The target is a hemerythrin-like domain-containing protein from a Deltaproteobacteria bacterium.

Target sequence: MSTANEHNVSCSWRDLRFVDEIQNSEIDLLDSLIATLAANCYFDDYLVIDELLDRVERLMSQRFAKEEEKMRRGCYPLLQAHANDHQLALRRFMGAHQLWKRDRDPIQIRRFLERDYCDWYAMHLHYHDNPAHRYSPVTIN

Starting minibinder sequence: MKNFFGYTPEQTVKILKKLLKMYLEFLPDPADEEEIKKILEQPDDAEQLAKVEAIYFRVLERAPER

The two are predicted to dock like this:
Amino acid sequence: MSTANEHNVSCSWRDLRFVDEIQNSEIDLLDSLIATLAANCYFDDYLVIDELLDRVERLMSQRFAKEEEKMRRGCYPLLQAHANDHQLALRRFMGAHQLWKRDRDPIQIRRFLERDYCDWYAMHLHYHDNPAHRYSPVTIN
Amino acid sequence: MKNFFGYTPEQTVKILKKLLKMYLEFLPDPADEEEIKKILEQPDDAEQLAKVEAIYFRVLERAPER
Repeated sequence: MSTANEHNVSCSWRDLRFVDEIQNSEIDLLDSLIATLAANCYFDDYLVIDELLDRVERLMSQRFAKEEEKMRRGCYPLLQAHANDHQLALRRFMGAHQLWKRDRDPIQIRRFLERDYCDWYAMHLHYHDNPAHRYSPVTIN
Repeated sequence: MKNFFGYTPEQTVKILKKLLKMYLEFLPDPADEEEIKKILEQPDDAEQLAKVEAIYFRVLERAPER
């Protein structure tokens, strides 16, 4: 019988709840990043990875701005911590992107994406997005 | 085997400490840096969860002013 469970990736972006259309696009790009990095990473792949990282960063920034504006309009009392967590994630992601450009180390950027970013994402949903959803007056699950 | 969604309190402590390590370079207050170093030396058990959460939110209230 197959041992596929032993080879499953520990982070499953699609298990994370309260996903909107922008977030689905981010997850698709992250899956593409991981797939490209898991293959033999040749010189030609470097530009594809650079573009995918840029696209994730743009979508993250757009989604964060949209979420923060909604929280601002609703006078959400925990907006400051939520927005700061967004900023730290973006700065960390961009820092990992810069290290990738410097070192072209697929193992290093994969560890960031699959461990550090995934862990941040889970905690962000738990401590920030889920409470904001329950506070916002018209969010349908 | 792995419980990605249902993190236990112990697992949550581990992840939050990891995030605090990542955020250390953005802390403006040396006292926060010292406090984080101290909790990183403590065991990653469920008893630490409330303390680690408090530090996590305090750091987020100030960052990223730098």

All structures and changes in binding described here are computational predictions, not experimental observations.

## Variant 1

Editing the binder with F4L+Q11R+M22D+Y23F gives lower predicted affinity than the starting design. The binder sits differently: position 22 in its first helix leaves the target's Arg92, and position 23 moves from the edge of target Leu88 to Pro77 and Leu78. Neither Leu4 nor Arg11 finds a lasting partner. With the whole binder displaced, little can be inferred about individual edits.

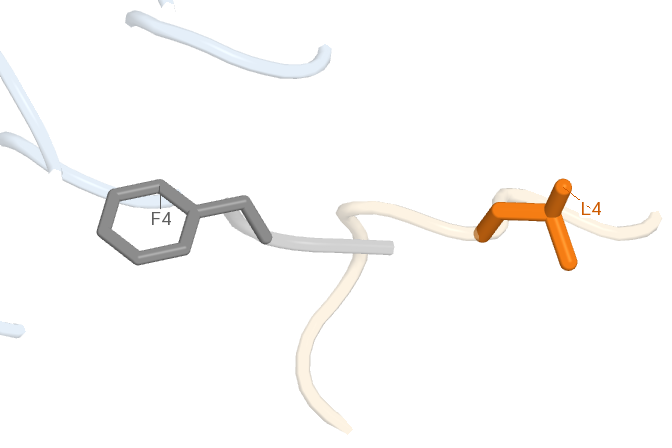
F4L with the old binder overlaid on the new pose, old side chain gray and new orange; no target residue, otherwise blue, is close enough to appear. Dashes in these pictures mark polar contacts in a single prediction; a bond that most other predictions lack is treated as absent in the text.

## Variant 2

Predicted affinity is also lower with Y23L+L49M+L60K+E61K, and the binding position again changes. Leu60, in the binder's third helix, originally rests against the target's Ala81, Asn84 and Asp85. Lys60 instead touches Asp119 and lies near Arg115, whose like charge may repel it. Binder positions 23 and 61 lose their light contacts, while Met49 only grazes target Asn130.

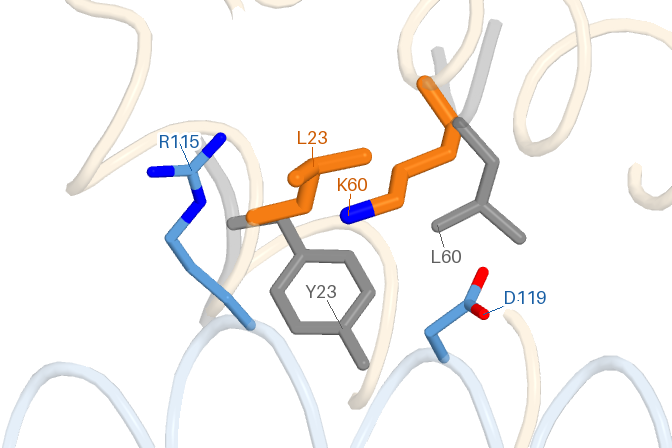
L60K and Y23L near target Arg115 and Asp119, with the old binder overlaid on the new pose.

## Variant 3

K2Q+F4V+Y23M+Y56W makes predicted affinity much lower, and the binder cannot be placed reliably. Of the replaced residues, Tyr56 is the most engaged, lying against the target's Tyr127 and hydrogen-bonding to His128. Tryptophan is bulkier and lacks the hydroxyl, a plausible cost, though the accompanying edits may contribute.

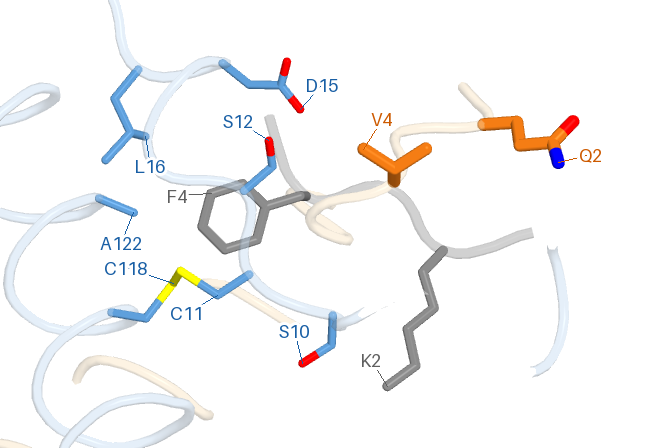
F4V and K2Q overlaid on the earlier pose, near target Ser12, Leu16 and Ala122.

## Variant 4

With L60F+A63R, predicted affinity is far lower and no dependable complex emerges. The binder's Leu60 lies close enough to target Asn84 for a backbone hydrogen bond, and Ala63 brushes the same residue. Both edits add bulk, which may prevent this close approach.

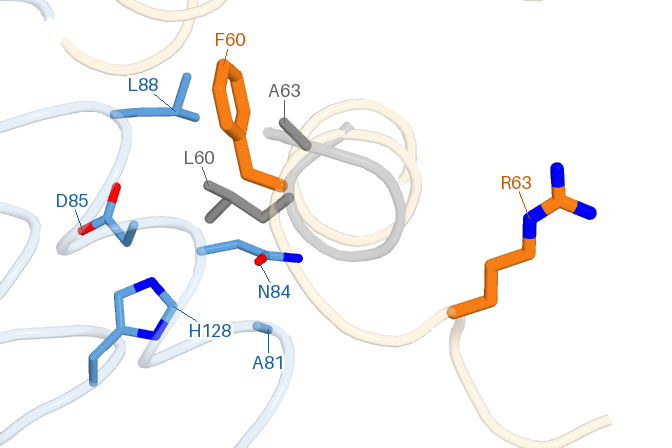
L60F and A63R overlaid on the earlier pose, near target Ala81, Asn84 and Asp85.

## Variant 5

K18W+Y23I+Y56F+R66M has much lower predicted affinity, with an uncertain binding position. Tryptophan cannot reproduce the salt bridge from binder Lys18 to target Asp116, and Phe56 lacks the hydroxyl available for bonding to target His128. These polar losses seem likelier causes than replacing Tyr23 or Arg66, which contribute little direct contact.

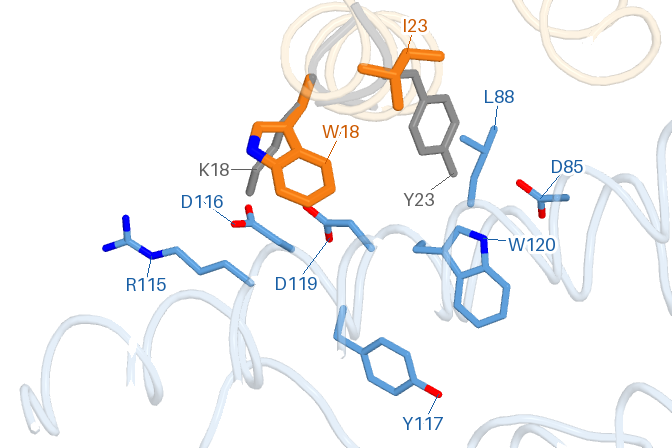
K18W and Y23I overlaid on the earlier pose, near target Leu88, Asp116 and Trp120.

## Variant 6

Predicted affinity is far lower for Y7R+I15Y+E53V+P64T, whose placement is unresolved. Every replaced binder residue touches the target: Tyr7 and Ile15 flank Met123, Glu53 hydrogen-bonds to Tyr127, and Pro64 meets Asn84. Adding charge and bulk around the methionine while removing a polar partner for the tyrosine could disturb the fit in several places.

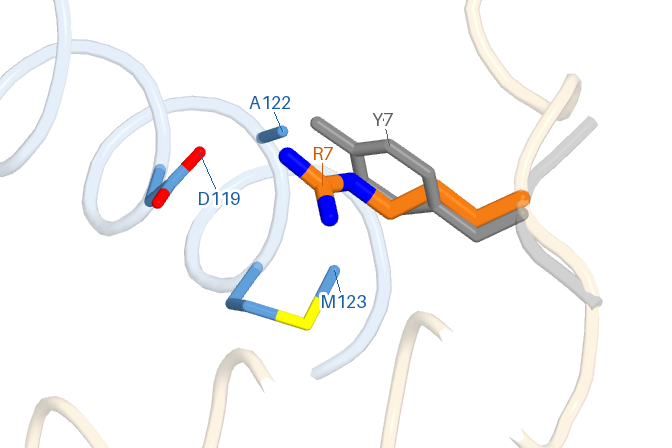
Y7R overlaid on the earlier pose, near target Asp119, Ala122 and Met123.

## Variant 7

K18I+L60F leaves predicted affinity much lower, again without a reliable pose. Ile18 cannot pair with the target's Asp116 as lysine does, and Phe60 puts a rigid ring where leucine meets target Ala81, Asn84 and Asp85. Either could be responsible.

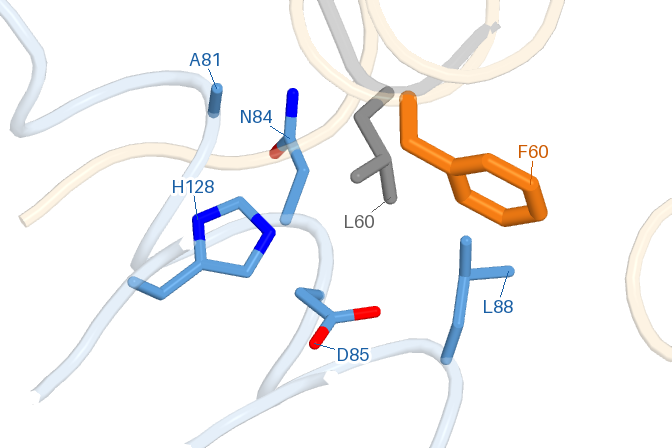
L60F overlaid on the earlier pose, near target Ala81, Asn84 and Asp85.

## Variant 8

For F5M+F26Y+L60F+R66Y, predicted affinity is far lower and the complex is poorly defined. The original Phe5 contacts the target's Leu16, and Phe26 its Leu88 and Arg91, so both hydrophobic contacts may suffer. However, Phe60 has now accompanied a large loss with different partners each time, suggesting that the ring itself fits badly.

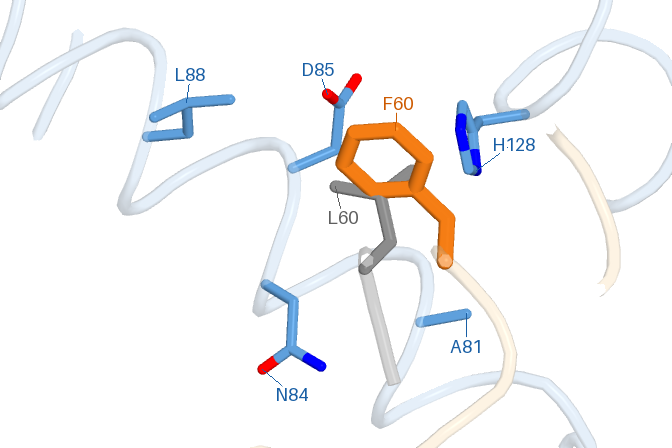
L60F beside target Ala81, Asn84, Asp85 and Leu88.

## Variant 9

F5E+Q11R+L19D+A50R gives higher predicted affinity and becomes the best design so far, with all its edits carried forward. The pose shifts. Binder Leu19 previously touches the target's Trp120 and Met123; Asp19 instead lies against Leu88 and forms a salt bridge with Arg92, despite the like charge of nearby Asp85. Arg11 bridges to target Asp119, which the original glutamine does not engage.

Binder Tyr56 gains a hydrogen bond to target Asp85 but leaves Tyr127, and Phe26 leaves Leu88. Glu5 gives up the contact with target Leu16, and Arg50 has no steady partner. The new charge pairs plausibly outweigh the lost packing.

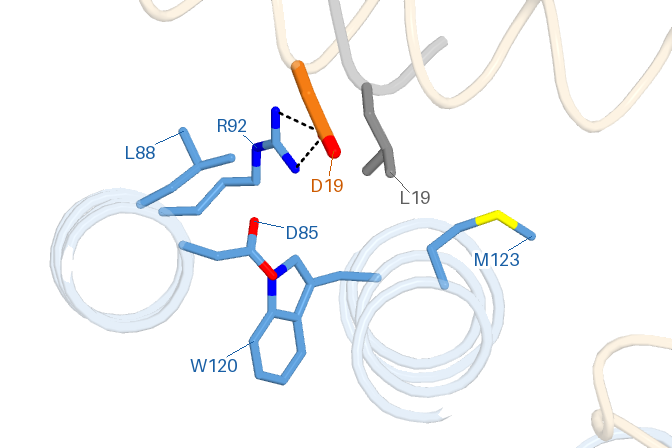
L19D among target Asp85, Leu88, Arg92, Trp120 and Met123.

## Variant 10

Against this new design, M1Q+K2R+Y7W+L60M has much lower predicted affinity. Trp7 stays against the target's Ala122 and Met123 but loses tyrosine's hydrogen bond to Asp119, and binder Asp19 leaves Leu88. Yet Arg2 gains a hydrogen bond to target Asn130, which Gln1 grazes, and Met60 adds a backbone bond to Ala81. The contacts do not readily explain so large a loss.

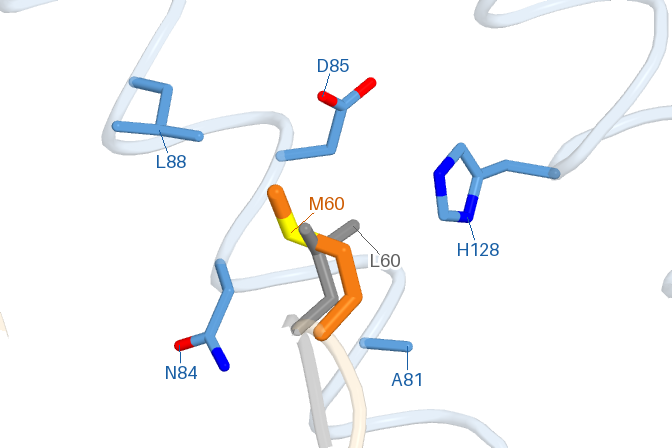
L60M beside target Ala81, Asn84, Asp85 and Leu88.

## Variant 11

Predicted affinity is higher with F4L+K14R+M22D+L60A, which becomes the best design so far. Asp22 replaces methionine's packing against the target's Arg92 with a salt bridge, while staying against Leu88. Ala60 sheds side-chain contacts but keeps the backbone bond to target Asn84. Its small size may let neighbours settle closer, since binder Tyr23 gains contacts with Asn84 and Asp85, and Phe26 with Gln87.

Leu4 keeps target His126 and trades Met123 and Tyr127 for Ala122; Arg14 makes no lasting contact. F4L and M22D also occur in variant 1, so their value probably depends on the pose and accompanying edits.

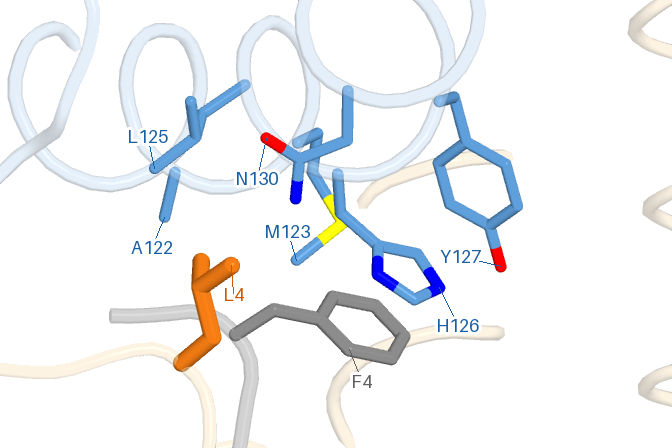
F4L beside target Ala122, Met123, His126 and Tyr127.

## Variant 12

N3L+Y23W results in lower predicted affinity. Binder Tyr23 lies across the target's Asn84, Asp85 and Leu88 and hydrogen-bonds to Asp85, whereas Trp23 retains only Leu88. Binder Phe26, Leu27 and Arg62 also lose contacts, suggesting that the larger ring pushes this region away. New contacts from Leu3 to target His126 and from Ala63 to Asn84 apparently do not compensate.

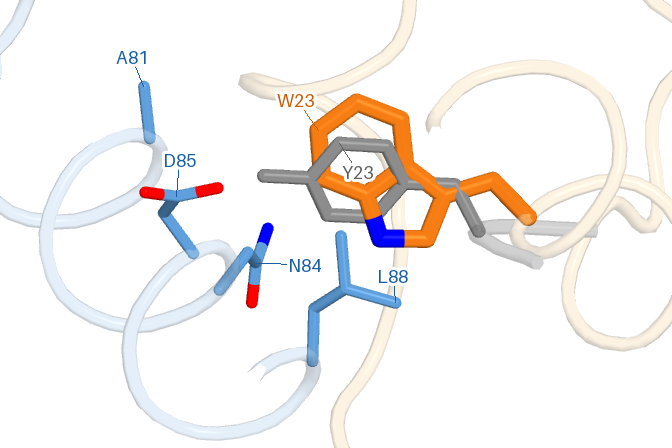
Y23W beside target Ala81, Asn84, Asp85 and Leu88.

## Variant 13

With K2T+F57T+A60V+A63G, predicted affinity is far lower and the binder has no well-defined position. Threonine removes the ring that Phe57 sets against target Tyr127, and branched Val60 may crowd the backbone bond to Asn84. The replaced Lys2 bonds to target Ser12 through backbone, and Ala63 only skims Gln80, making them less obvious causes.

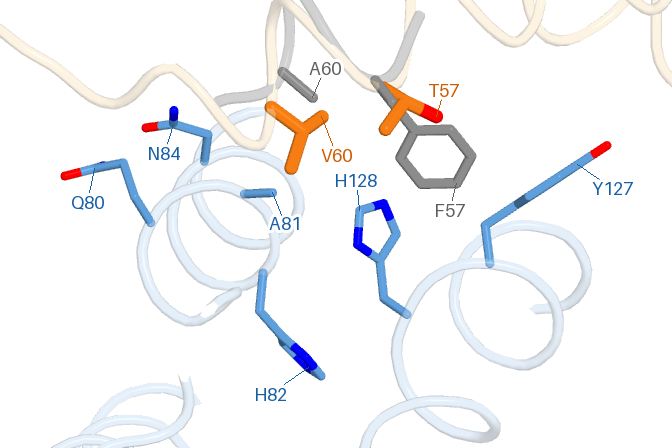
A60V and F57T overlaid on the earlier pose, near target Ala81, Asn84 and Tyr127.

## Variant 14

K2S+L16S also has much lower predicted affinity and no trustworthy pose. Binder Leu16 provides hydrophobic contact with target Tyr127 that a small, polar serine is unlikely to match, and serine may weaken the helix too. A contribution from position 2, with its backbone bond to target Ser12, cannot be excluded.

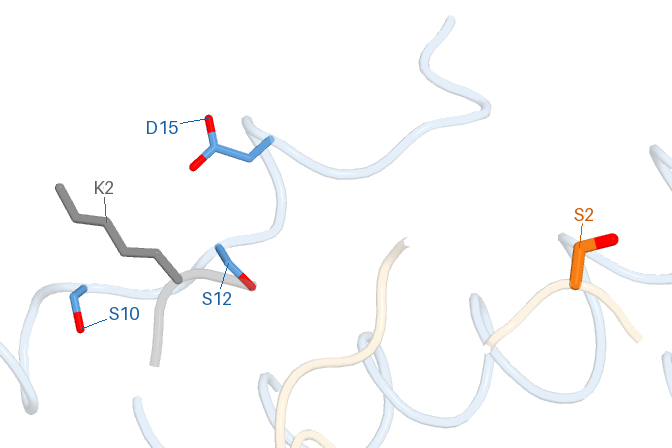
K2S overlaid on the earlier pose, near target Ser10, Ser12 and Asp15.

## Variant 15

Y23F+E61A yields higher predicted affinity and is kept as the best design so far. Phe23 preserves packing against the target's Asn84, Asp85 and Leu88 without hydrogen-bonding to Asp85, so the ring appears to matter more than the hydroxyl. Ala61 grazes the same residues as glutamate but removes a negative charge. Binder Ala60 gains contact with target Ala81, while Leu4 leaves Ala122. These modest changes do not reveal which edit supplies the gain.

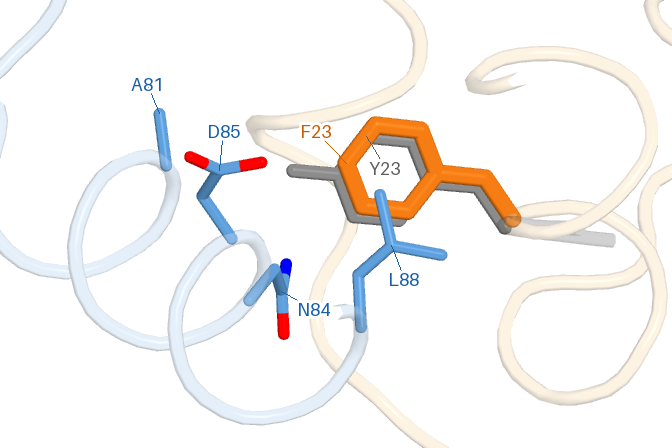
Y23F beside target Ala81, Asn84, Asp85 and Leu88.

## Variant 16

Predicted affinity is lower for L4V+R14H+L27R+R62K. Arg27 loses leucine's contact with the target's Asn84, binder Phe23 leaves Asp85, and Phe26 leaves Gln87 and Leu88. This loosening is the likeliest explanation, because Val4 keeps target Met123 and His126 and adds Tyr127, Lys62 retains the backbone bond to Asn84, and position 14 remains unengaged.

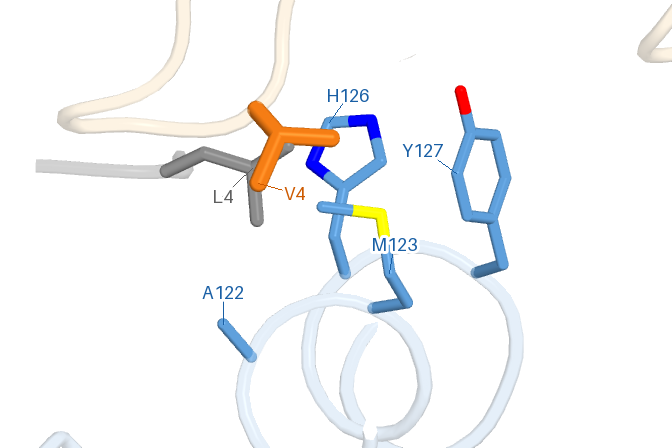
L4V beside target Ala122, Met123, His126 and Tyr127.

## Variant 17

I15V+D22S+F57N+P64K makes predicted affinity far lower, leaving the binding geometry uncertain. Ser22 cannot form aspartate's salt bridge with target Arg92, Asn57 removes the aromatic contact with Tyr127, and Val15 shortens a side chain touching Asp119 and Met123. The replaced Pro64 is peripheral. Several losses may add together.

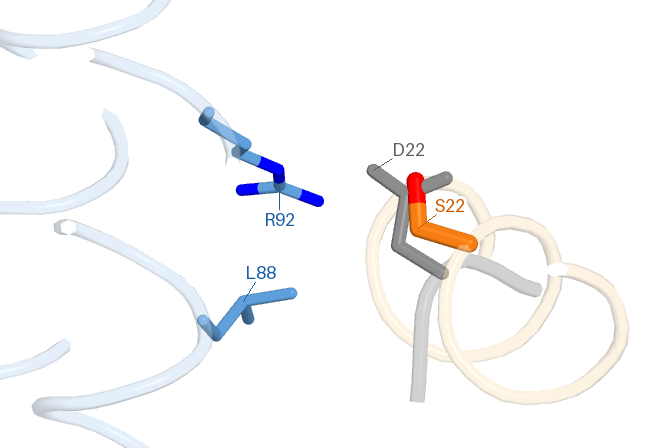
D22S overlaid on the earlier pose, near target Leu88 and Arg92.

## Variant 18

Y7I+E25D+F26W+L27N has lower predicted affinity. Ile7 keeps the target's Met123 but loses Ala122 and the hydrogen bond to Asp119. Asp25 loses glutamate's salt bridge to target Arg91, perhaps because it is too short. Trp26 exchanges Leu88 for Asn84, which Asn27 no longer touches. Even chemically similar replacements can thus alter reach and fit.

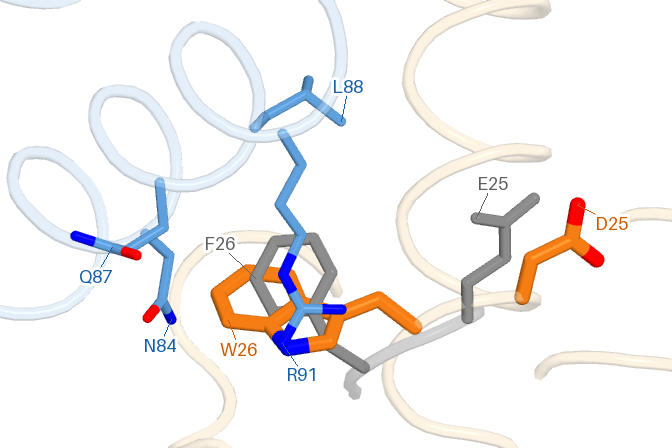
F26W and E25D beside target Asn84, Gln87, Leu88 and Arg91.

## Variant 19

With T12V+L27K+Y56Q+R62K, predicted affinity is much lower. Gln56 makes neither of tyrosine's hydrogen bonds, to target Asp85 and His128. Val12 keeps target Met123 but loses Tyr127, as does binder Phe57, and both Lys27 and Lys62 disengage from Asn84. Every replacement of Tyr56 accompanies a large loss, suggesting that its ring and hydroxyl both matter, although none is tested alone.

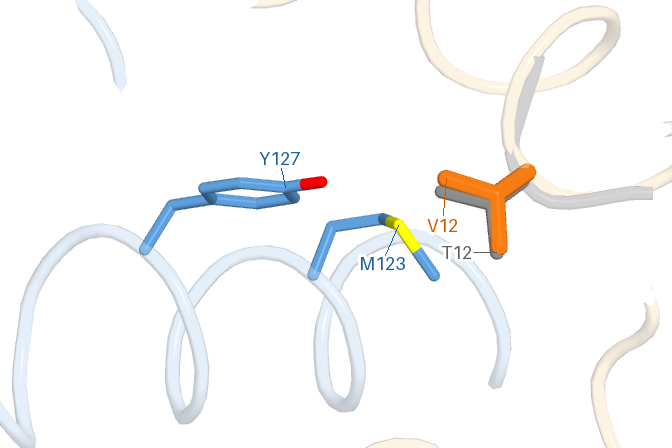
T12V beside target Met123 and Tyr127.

## The final design

Variant 15 is the best overall, with far higher predicted affinity than the start and a confidently modelled interface. It carries F4L+F5E+Q11R+K14R+L19D+M22D+Y23F+A50R+L60A+E61A.

Final sequence: MKNLEGYTPERTVRILKKDLKDFLEFLPDPADEEEIKKILEQPDDAEQLRKVEAIYFRVAARAPER

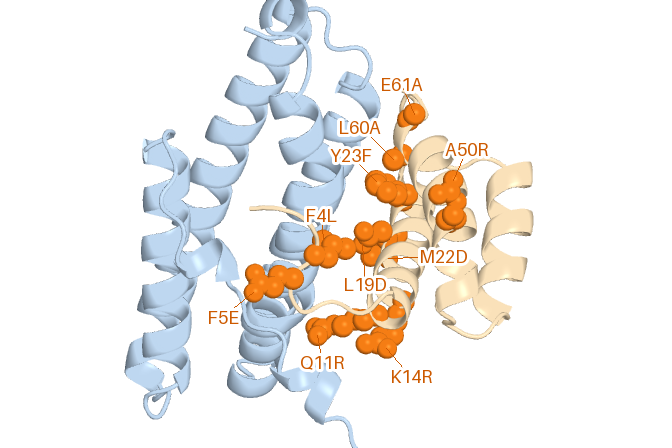
The final complex, with the target pale blue, the binder pale orange and side chains that differ from the start as orange spheres.

## What the predictions favor

The predictions favor hydrophobic contacts bordered by complementary charges, though the grouped edits make individual assignments tentative. Around the target's Met123 and Tyr127, the preferred binder residues are Tyr7, Thr12, Ile15, Leu16 and Phe57, with Glu53 hydrogen-bonding to Tyr127. Along the target's Asn84 to Leu88, they are Phe23, Phe26 and Leu27. Tyrosine suits binder position 56, where it links target Asp85 and His128, and alanine suits position 60, close to Ala81 and Asn84.

For charge pairing, the predictions favor binder Arg11 opposite target Asp119, Lys18 opposite Asp116, Asp19 and Asp22 opposite Arg92, and Glu25 opposite Arg91. They weigh against removing these pairs, replacing the tyrosines at 7 and 56, placing tryptophan at 23 or 26, introducing polar residues at 16, 27 or 57, and enlarging the alanine at position 60.